User: The target is a class IC cytochrome c from Alphaproteobacteria, possibly a single domain, and the design is a 73-residue minibinder.

Target: MYNFYKILIFVLLLFSNASYADDSAKGKLVAEGICSICHGINGIASSAGNSALVPNLIAQNKLYLIEKLNSYKNGKIEHHQMSLIAQMLSDDDIKNVAEWYSSIEIDIITEIEPLDY

Starting design: MIIKTEDYDFAISYPENEDGEKILLILGRNKKSDDLPKYAAIKVIYDKNGEKEIEISPNDEELLEFLKKLAKQ

Predicted complex (target, then binder):
Amino acid sequence: MYNFYKILIFVLLLFSNASYADDSAKGKLVAEGICSICHGINGIASSAGNSALVPNLIAQNKLYLIEKLNSYKNGKIEHHQMSLIAQMLSDDDIKNVAEWYSSIEIDIITEIEPLDY
Amino acid sequence: MIIKTEDYDFAISYPENEDGEKILLILGRNKKSDDLPKYAAIKVIYDKNGEKEIEISPNDEELLEFLKKLAKQ
């Protein structure tokens, strides 16, 4: 009987931890739906018919993304495309998609293989 | 332009890119159901020759083929 309560508590803690992982997963779904068509799913922007001014979002600061999207949404900043997109997003999904793009890790590749003679 | 309804929001934009290509952007938000994508977009790019390229998100090959056939009518 005592082990039953320990197992139940452990299962409840697993559900709590899954909630913390949910923001990035929810953000990926938002990105797949409305962001990736211009910015890419990983935040590397495609130029296929887009303005050359579509920024990369990969590994961008989360609070910067939230503040920029809110500025488009509330009209503090106007942009012919991003103002419409930001107005479509819920406040929760602004946080979710900012978590997705900010959580992508990047690295610098500095090693070059020697050429054979 | 944004159109808001109880169950769906839509936005339509017709910008031009820096290369003079016209882009039709149709955006959708589903507020009704968990069974369908919450957000979706259609991008139609008209090049300088009037040829169309259609992209959708989320990706759906059956819907994309249907939209391509409809655009050729």

How does this design sit?

Model: Its strands lie across target helices and loops. Binder Y39 rests among target V30, G33, I34 and L89 and hydrogen-bonds to D93. Binder L27 meets target I34 and I85, while binder R29 and K43 hydrogen-bond to the backbones of target M88 and I37, respectively. All structures and binding effects here come from computation, not measurement.

User: Each candidate makes replacements in the incumbent, the best binder so far. Do E18D and S57R weaken the interaction?

Model: No, the predicted interaction is essentially unaffected, and the start remains the incumbent. R57 trades serine's hydrogen bond to the target's G33 backbone for one to S36, while position 18 stays peripheral. Binder A41 and P58 also lose contact with target G33, so gains and losses may cancel.

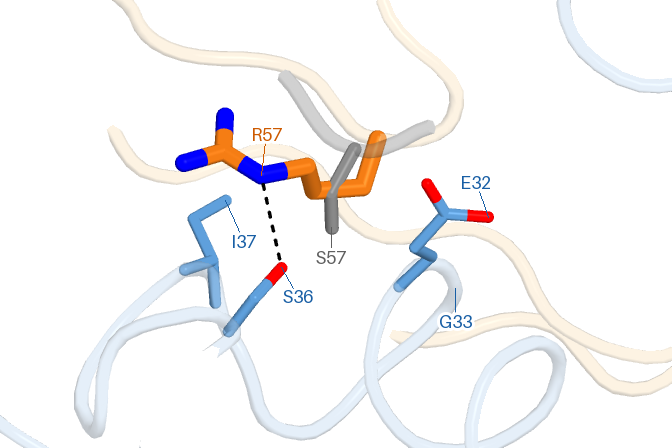
S57R near target E32, G33, S36 and I37, with the old side chain gray, the new one orange and target residues blue. Only one of the repeated predictions is pictured each time, with dashes for its possible hydrogen bonds; some don't hold up in repeat predictions, and the text doesn't count them.

User: Should R29W go into the affinity-maturation round?

Model: No; it is predicted to undermine binding severely. R29, on the third strand, lies against target M88 and hydrogen-bonds to its backbone. The candidate has no reliable placement, but a rigid indole probably cannot reproduce arginine's reach and bonding geometry.

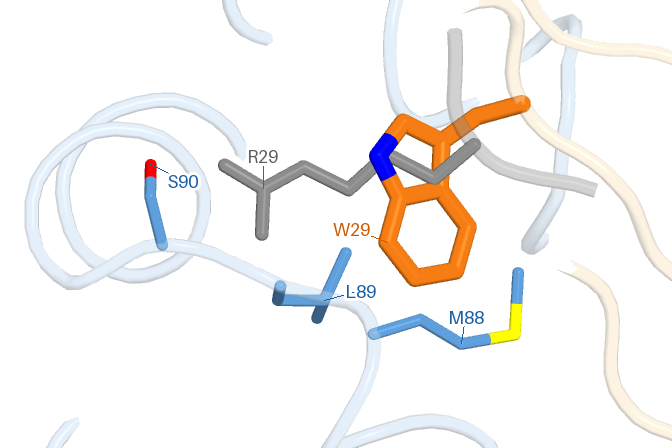
R29W beside target M88, L89 and S90.

User: Hypothetically, would D35S make binding worse or better?

Model: Neither, by prediction, so D35 stays. Neither side chain steadily touches the target from this loop. Binder Y8, F10 and I26 gain contacts near the target's N-terminus, without evident benefit.

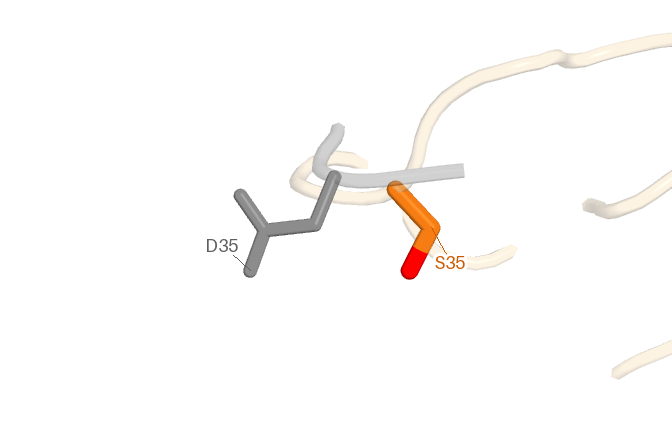
D35S, with no target residue close enough to draw.

User: How do P15F and K43P change affinity?

Model: They lower the predicted affinity and are dropped. In the incumbent, loop residue P15 touches target H80 and Q81, and K43 hydrogen-bonds to target I37 and N50. The new pose is uncertain. Proline cannot make lysine's bonds and may distort the fourth strand, though phenylalanine could also contribute.

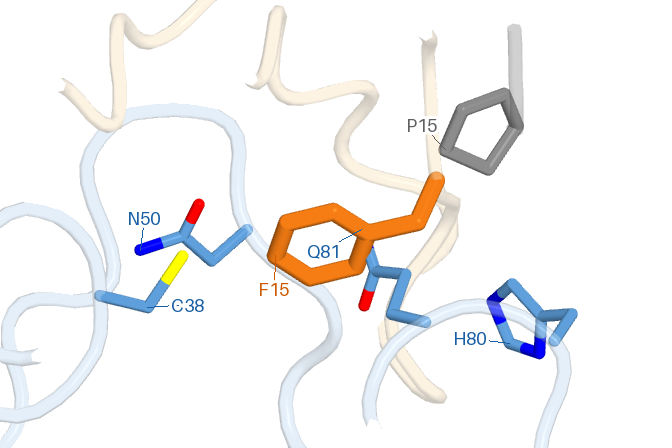
P15F near target C38, N50, H80 and Q81.

User: True or false: A11L with Y39L makes a weaker binder.

Model: True, it is predicted to be far weaker, with no dependable pose. Leucine lacks the ring and hydroxyl that Y39, on the fourth strand, offers the target patch around I34 and D93. Enlarging binder A11 might also crowd target M88; the effects cannot be separated.

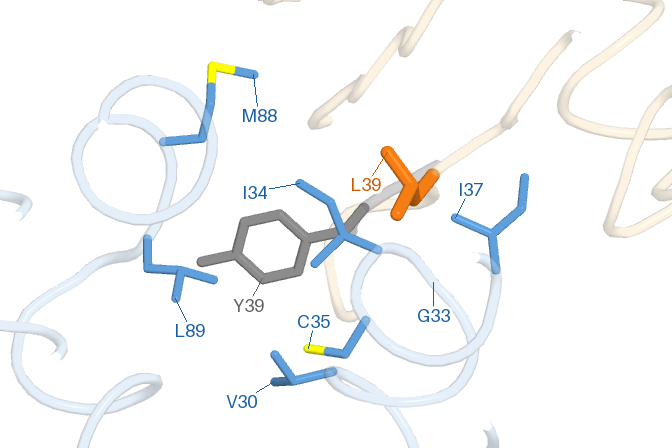
Y39L among target V30, G33, I34 and L89.

User: Does I2G with F10Y weaken the interaction?

Model: Yes, the computed interaction weakens greatly. Binder I2 leans on target L84 and Q87, whereas binder F10 only grazes target M88. The new contacts are unresolved, but glycine removes a hydrophobic side chain and may loosen the first strand.

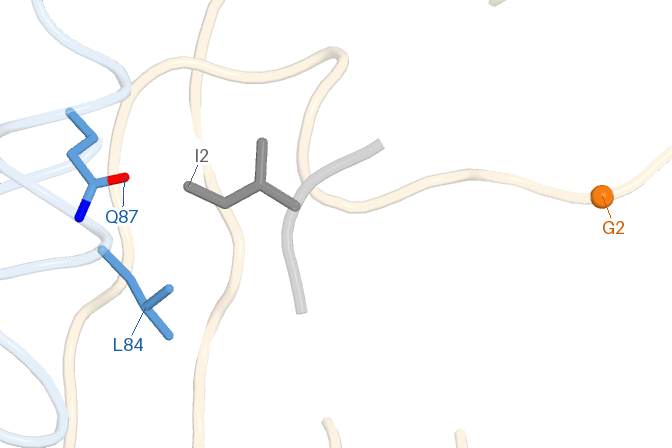
I2G beside target L84 and Q87.

User: Should D9S, K38W and I45Y go forward?

Model: No; together they are expected to undermine binding. Binder strand residues D9 and I45 touch target M88 and G49, respectively, and binder K38 forms a salt bridge with target D93. Losing that charge pair is one plausible cause, although the candidate cannot be placed reliably.

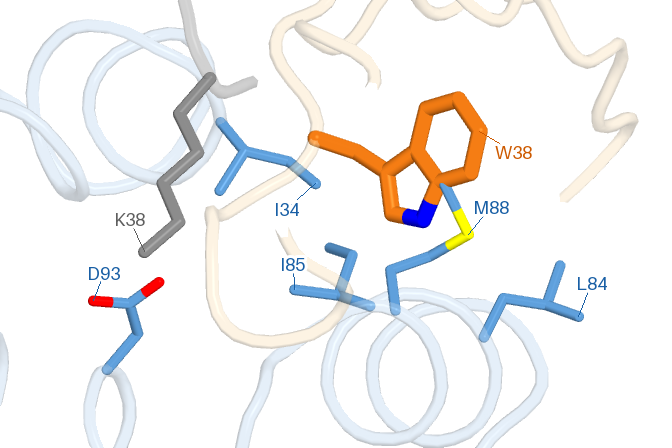
K38W with target I34, M88 and D93.

User: Would I2V with A40L make binding worse or better?

Model: Far worse, as modelled. Valine shortens the side chain that meets target L84 and Q87, while leucine adds bulk on the fourth strand, where binder A40 just brushes target G33. Either could disturb the fit, and there is no trustworthy pose to distinguish them.

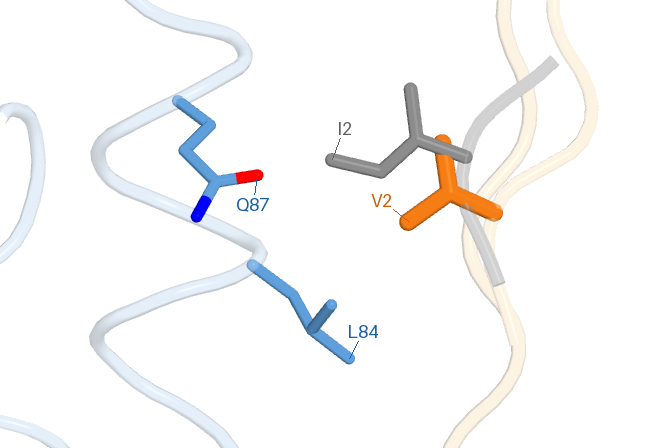
I2V beside target L84 and Q87.

User: How does L27A change affinity?

Model: It raises the predicted affinity greatly, and this candidate becomes the incumbent. Leucine on the third strand contacts target I34 and I85; alanine keeps only I34, and binder P58 gains contact with target E32. The smaller side chain may let the sheet settle more comfortably against this hydrophobic surface.

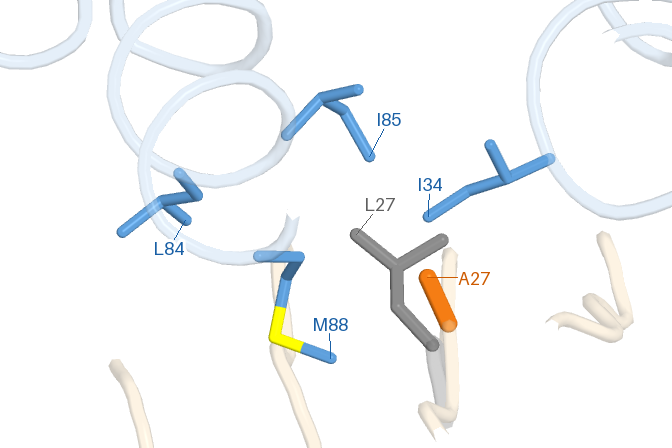
L27A facing target I34, L84, I85 and M88.

User: True or false: P15K with A27V makes a weaker binder.

Model: False; predicted binding barely shifts, so neither is kept. V27 reaches target I85 again, K15 adds target S51 to the H80 contact, and binder N17 and I23 engage the target loop around N50, while binder P58 loses target E32. Valine seems tolerable, at least alongside K15.

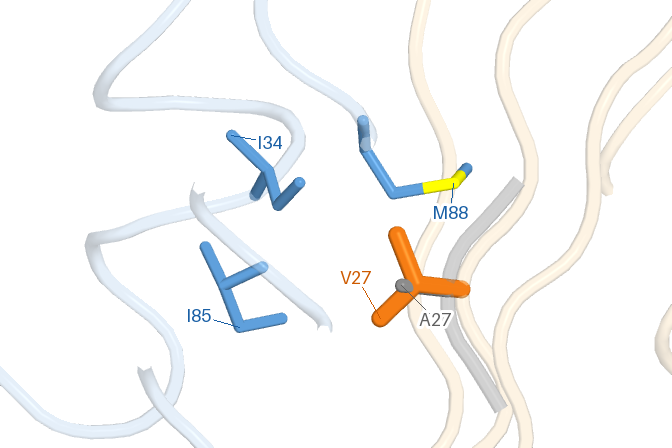
A27V facing target I34, I85 and M88.

User: Do L25V and K43R weaken the interaction?

Model: Yes, they weaken the modelled interaction. L25, on the third strand, skims target I37, Q81 and I85, while valine skims only Q81. R43 keeps lysine's contacts with target I37, but the binder shifts and its P58 loses target E32. Either size change might cause that shift.

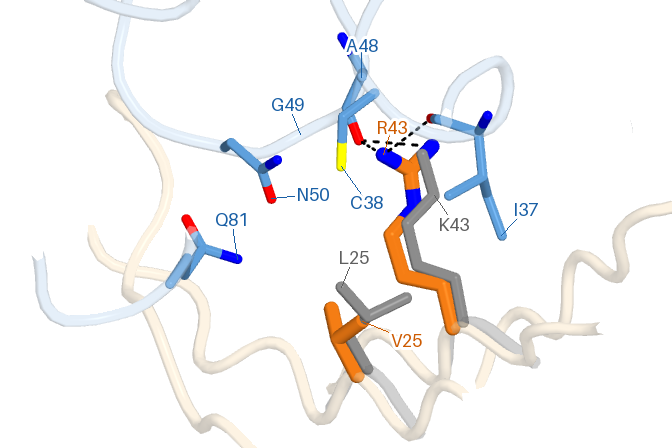
K43R and L25V near target I37, C38, N50 and Q81.

User: Should I56E and P58S go into the affinity-maturation round?

Model: Yes; they are predicted to boost binding and join A27 in the incumbent. Both sit on the fifth strand, where position 56 hardly reaches target I37 before or after. P58 rests against target E32 and G33, whereas S58 makes a backbone-to-backbone hydrogen bond with E32, and binder N59 gains a bond to the target's L29 backbone. Serine has the amide hydrogen that proline lacks, which may explain the gain, though E56 could contribute.

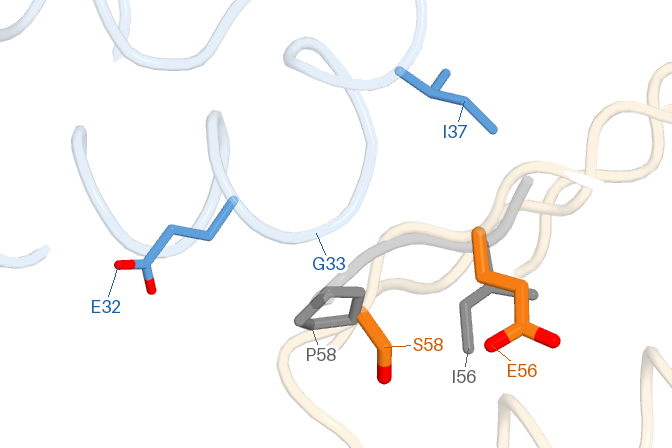
P58S and I56E beside target E32, G33 and I37.

User: Hypothetically, would S58M make binding worse or better?

Model: Far worse, in the prediction. Methionine could in principle keep serine's backbone bond to target E32, so its longer side chain may simply not fit here. Without a settled pose, that remains a guess.

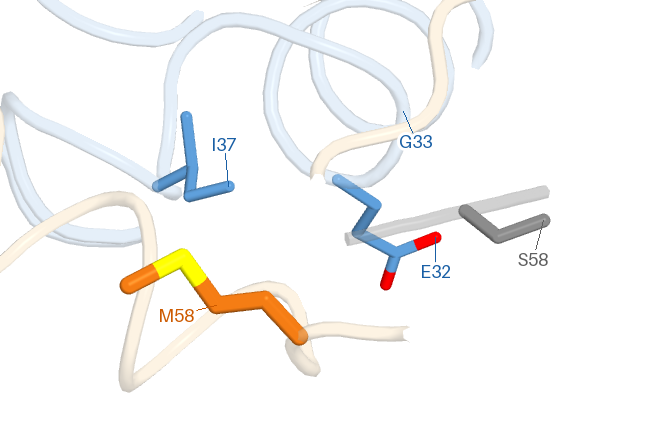
S58M beside target E32, G33 and I37.

User: How do Y39T and S57Y change affinity?

Model: They sharply lower the computed affinity. T39 gains a bond to the target's L29 backbone but gives up tyrosine's contacts with target V30, L89 and D93. Y57 lies against target I37 instead of bonding to G33. Binder R29 and S58 also lose their bonds to the target backbone, and new contacts, including a salt bridge from binder R29 to target D93, apparently cannot compensate.

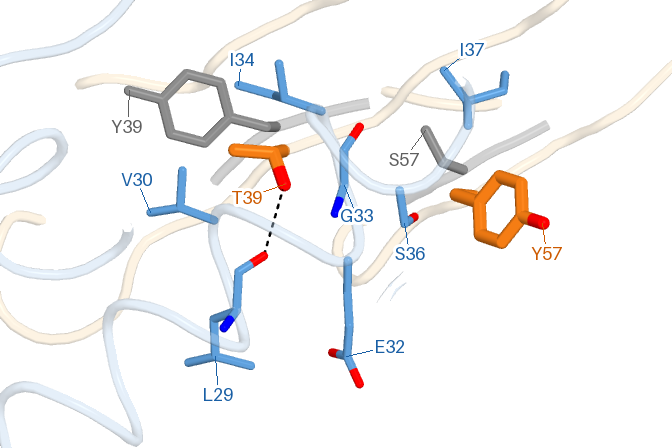
Y39T and S57Y near target L29, V30, G33, I34 and I37.

User: True or false: E21K, N59S and K72L together make a weaker binder.

Model: False, it is predicted to become stronger, and all three enter the incumbent. Loop residue N59 bonds to the target's L29 backbone and touches G33; S59 instead rests against L29. Binder S13, L25 and P37 gain contacts with target Q81, I37 and K26, respectively, while binder I2 loses target M88 and L25 loses Q81. Loop position 21 and helix position 72 make no lasting target contact but could act indirectly, so no single replacement earns the credit.

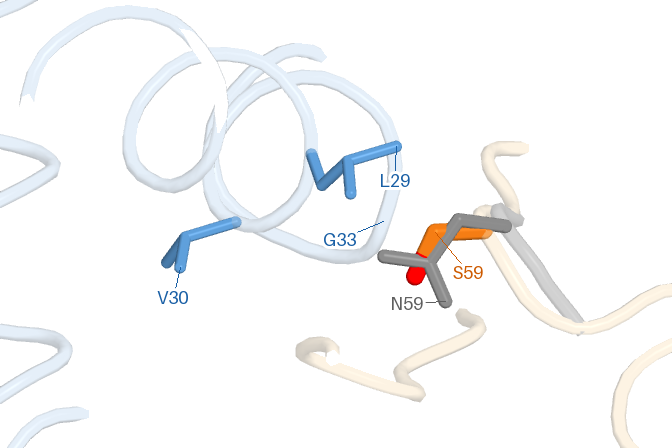
N59S near target L29, V30 and G33.

User: Do A27M, K43Q and E56Q weaken the interaction?

Model: Yes, the predicted interaction weakens. M27 adds target I85 to alanine's I34 and M88 contacts, Q43 keeps the bond to target N50 but loses the one to I37, and position 56 stays marginal. Binder K4 and S13 lose their bonds to target Q87 and Q81, perhaps because methionine props the sheet away.

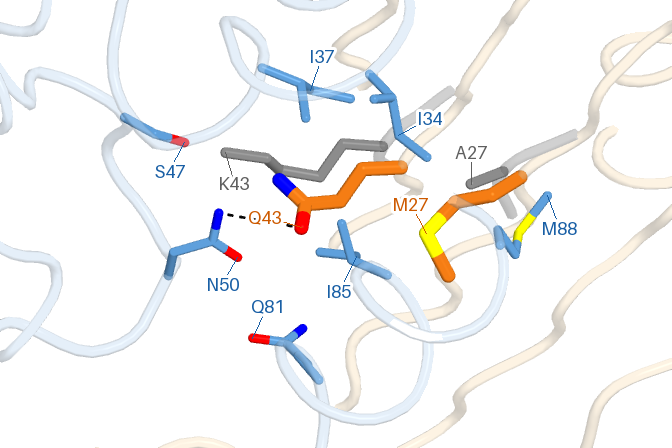
K43Q and A27M with target I34, I37, N50, I85 and M88.

User: Should I2H, Y14L and E18M go forward?

Model: No; they are expected to undermine binding badly. In the incumbent, I2 touches target Q87, loop residue E18 touches target A52, and Y14 has no steady partner on the target. The candidate's placement is unclear. Histidine may suit the first strand poorly, or losing Y14 may unsettle the binder's own fold.

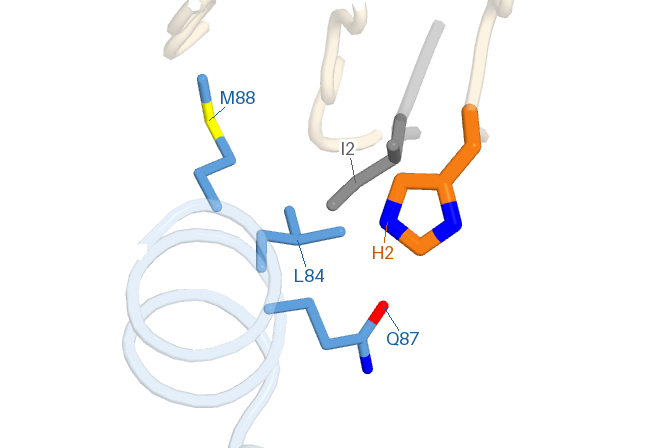
I2H beside target L84, Q87 and M88.

User: Would A27I with P37N make binding worse or better?

Model: Far worse, as computed. Binder loop residue P37 nestles against target K26, L29, V30 and D93, whereas asparagine only hydrogen-bonds to D93. I27 reaches target I85, but binder K4 and S13 lose their bonds, as they do in the M27 candidate. Both crowding at 27 and lost packing at 37 are plausible causes.

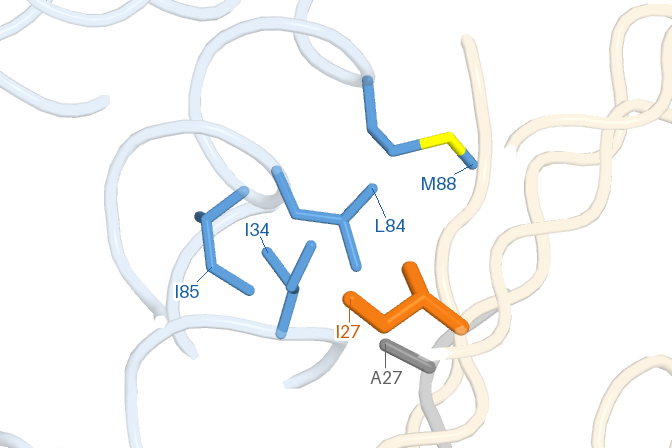
A27I facing target I34, L84, I85 and M88.

User: How do A11E, L25M and I45R change affinity?

Model: They lower the predicted affinity greatly. On the incumbent's strands, A11 grazes target L84 and M88, L25 meets target I37, and I45 has no stable target contact. No reliable pose emerges, but a glutamate beside that hydrophobic patch could be costly, and the other replacements may add to the loss.

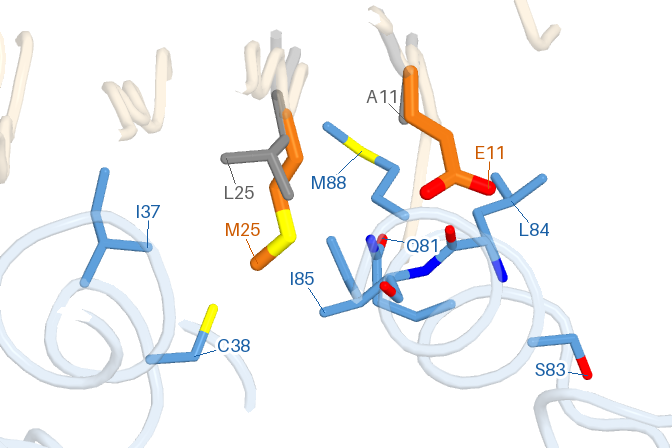
A11E and L25M near target I37, Q81, L84, I85 and M88.

User: Which design is best overall?

Model: The incumbent carrying E21K, L27A, I56E, P58S, N59S and K72L. It is predicted to bind far better than the start, with a confidently modelled interface.

Final design: MIIKTEDYDFAISYPENEDGKKILLIAGRNKKSDDLPKYAAIKVIYDKNGEKEIEESSSDEELLEFLKKLALQ

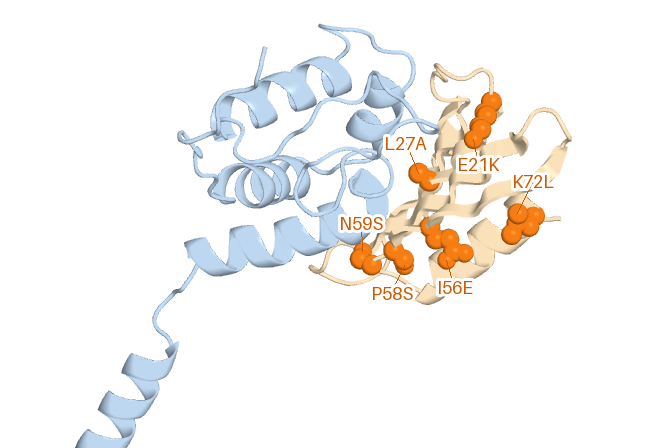
The final complex, with the target pale blue, the binder pale orange and the side chains that differ from the start as orange spheres.

User: What does this target want from a binder?

Model: The predictions favor a sheet that fits closely over target I34, I37 and M88. The clearest gain comes from a small side chain at binder position 27: alanine far outperforms leucine, valine seems tolerable, and candidates with methionine or isoleucine fare worse. Single replacements also favor arginine over tryptophan at 29, bonding to the target's M88 backbone, and serine over methionine at 58, beside target E32.

Evidence from combined replacements is less direct. On the binder, it favors tyrosine at 39 for packing and a bond to target D93, lysine at 43 for bonds to target I37 and N50, isoleucine at 2, leucine at 25, and proline at 37 and serine at 59 against the target helix around L29. It argues against bulk or charge at binder position 11, and against trading hydrogen bonds to the target backbone for extra side-chain contact.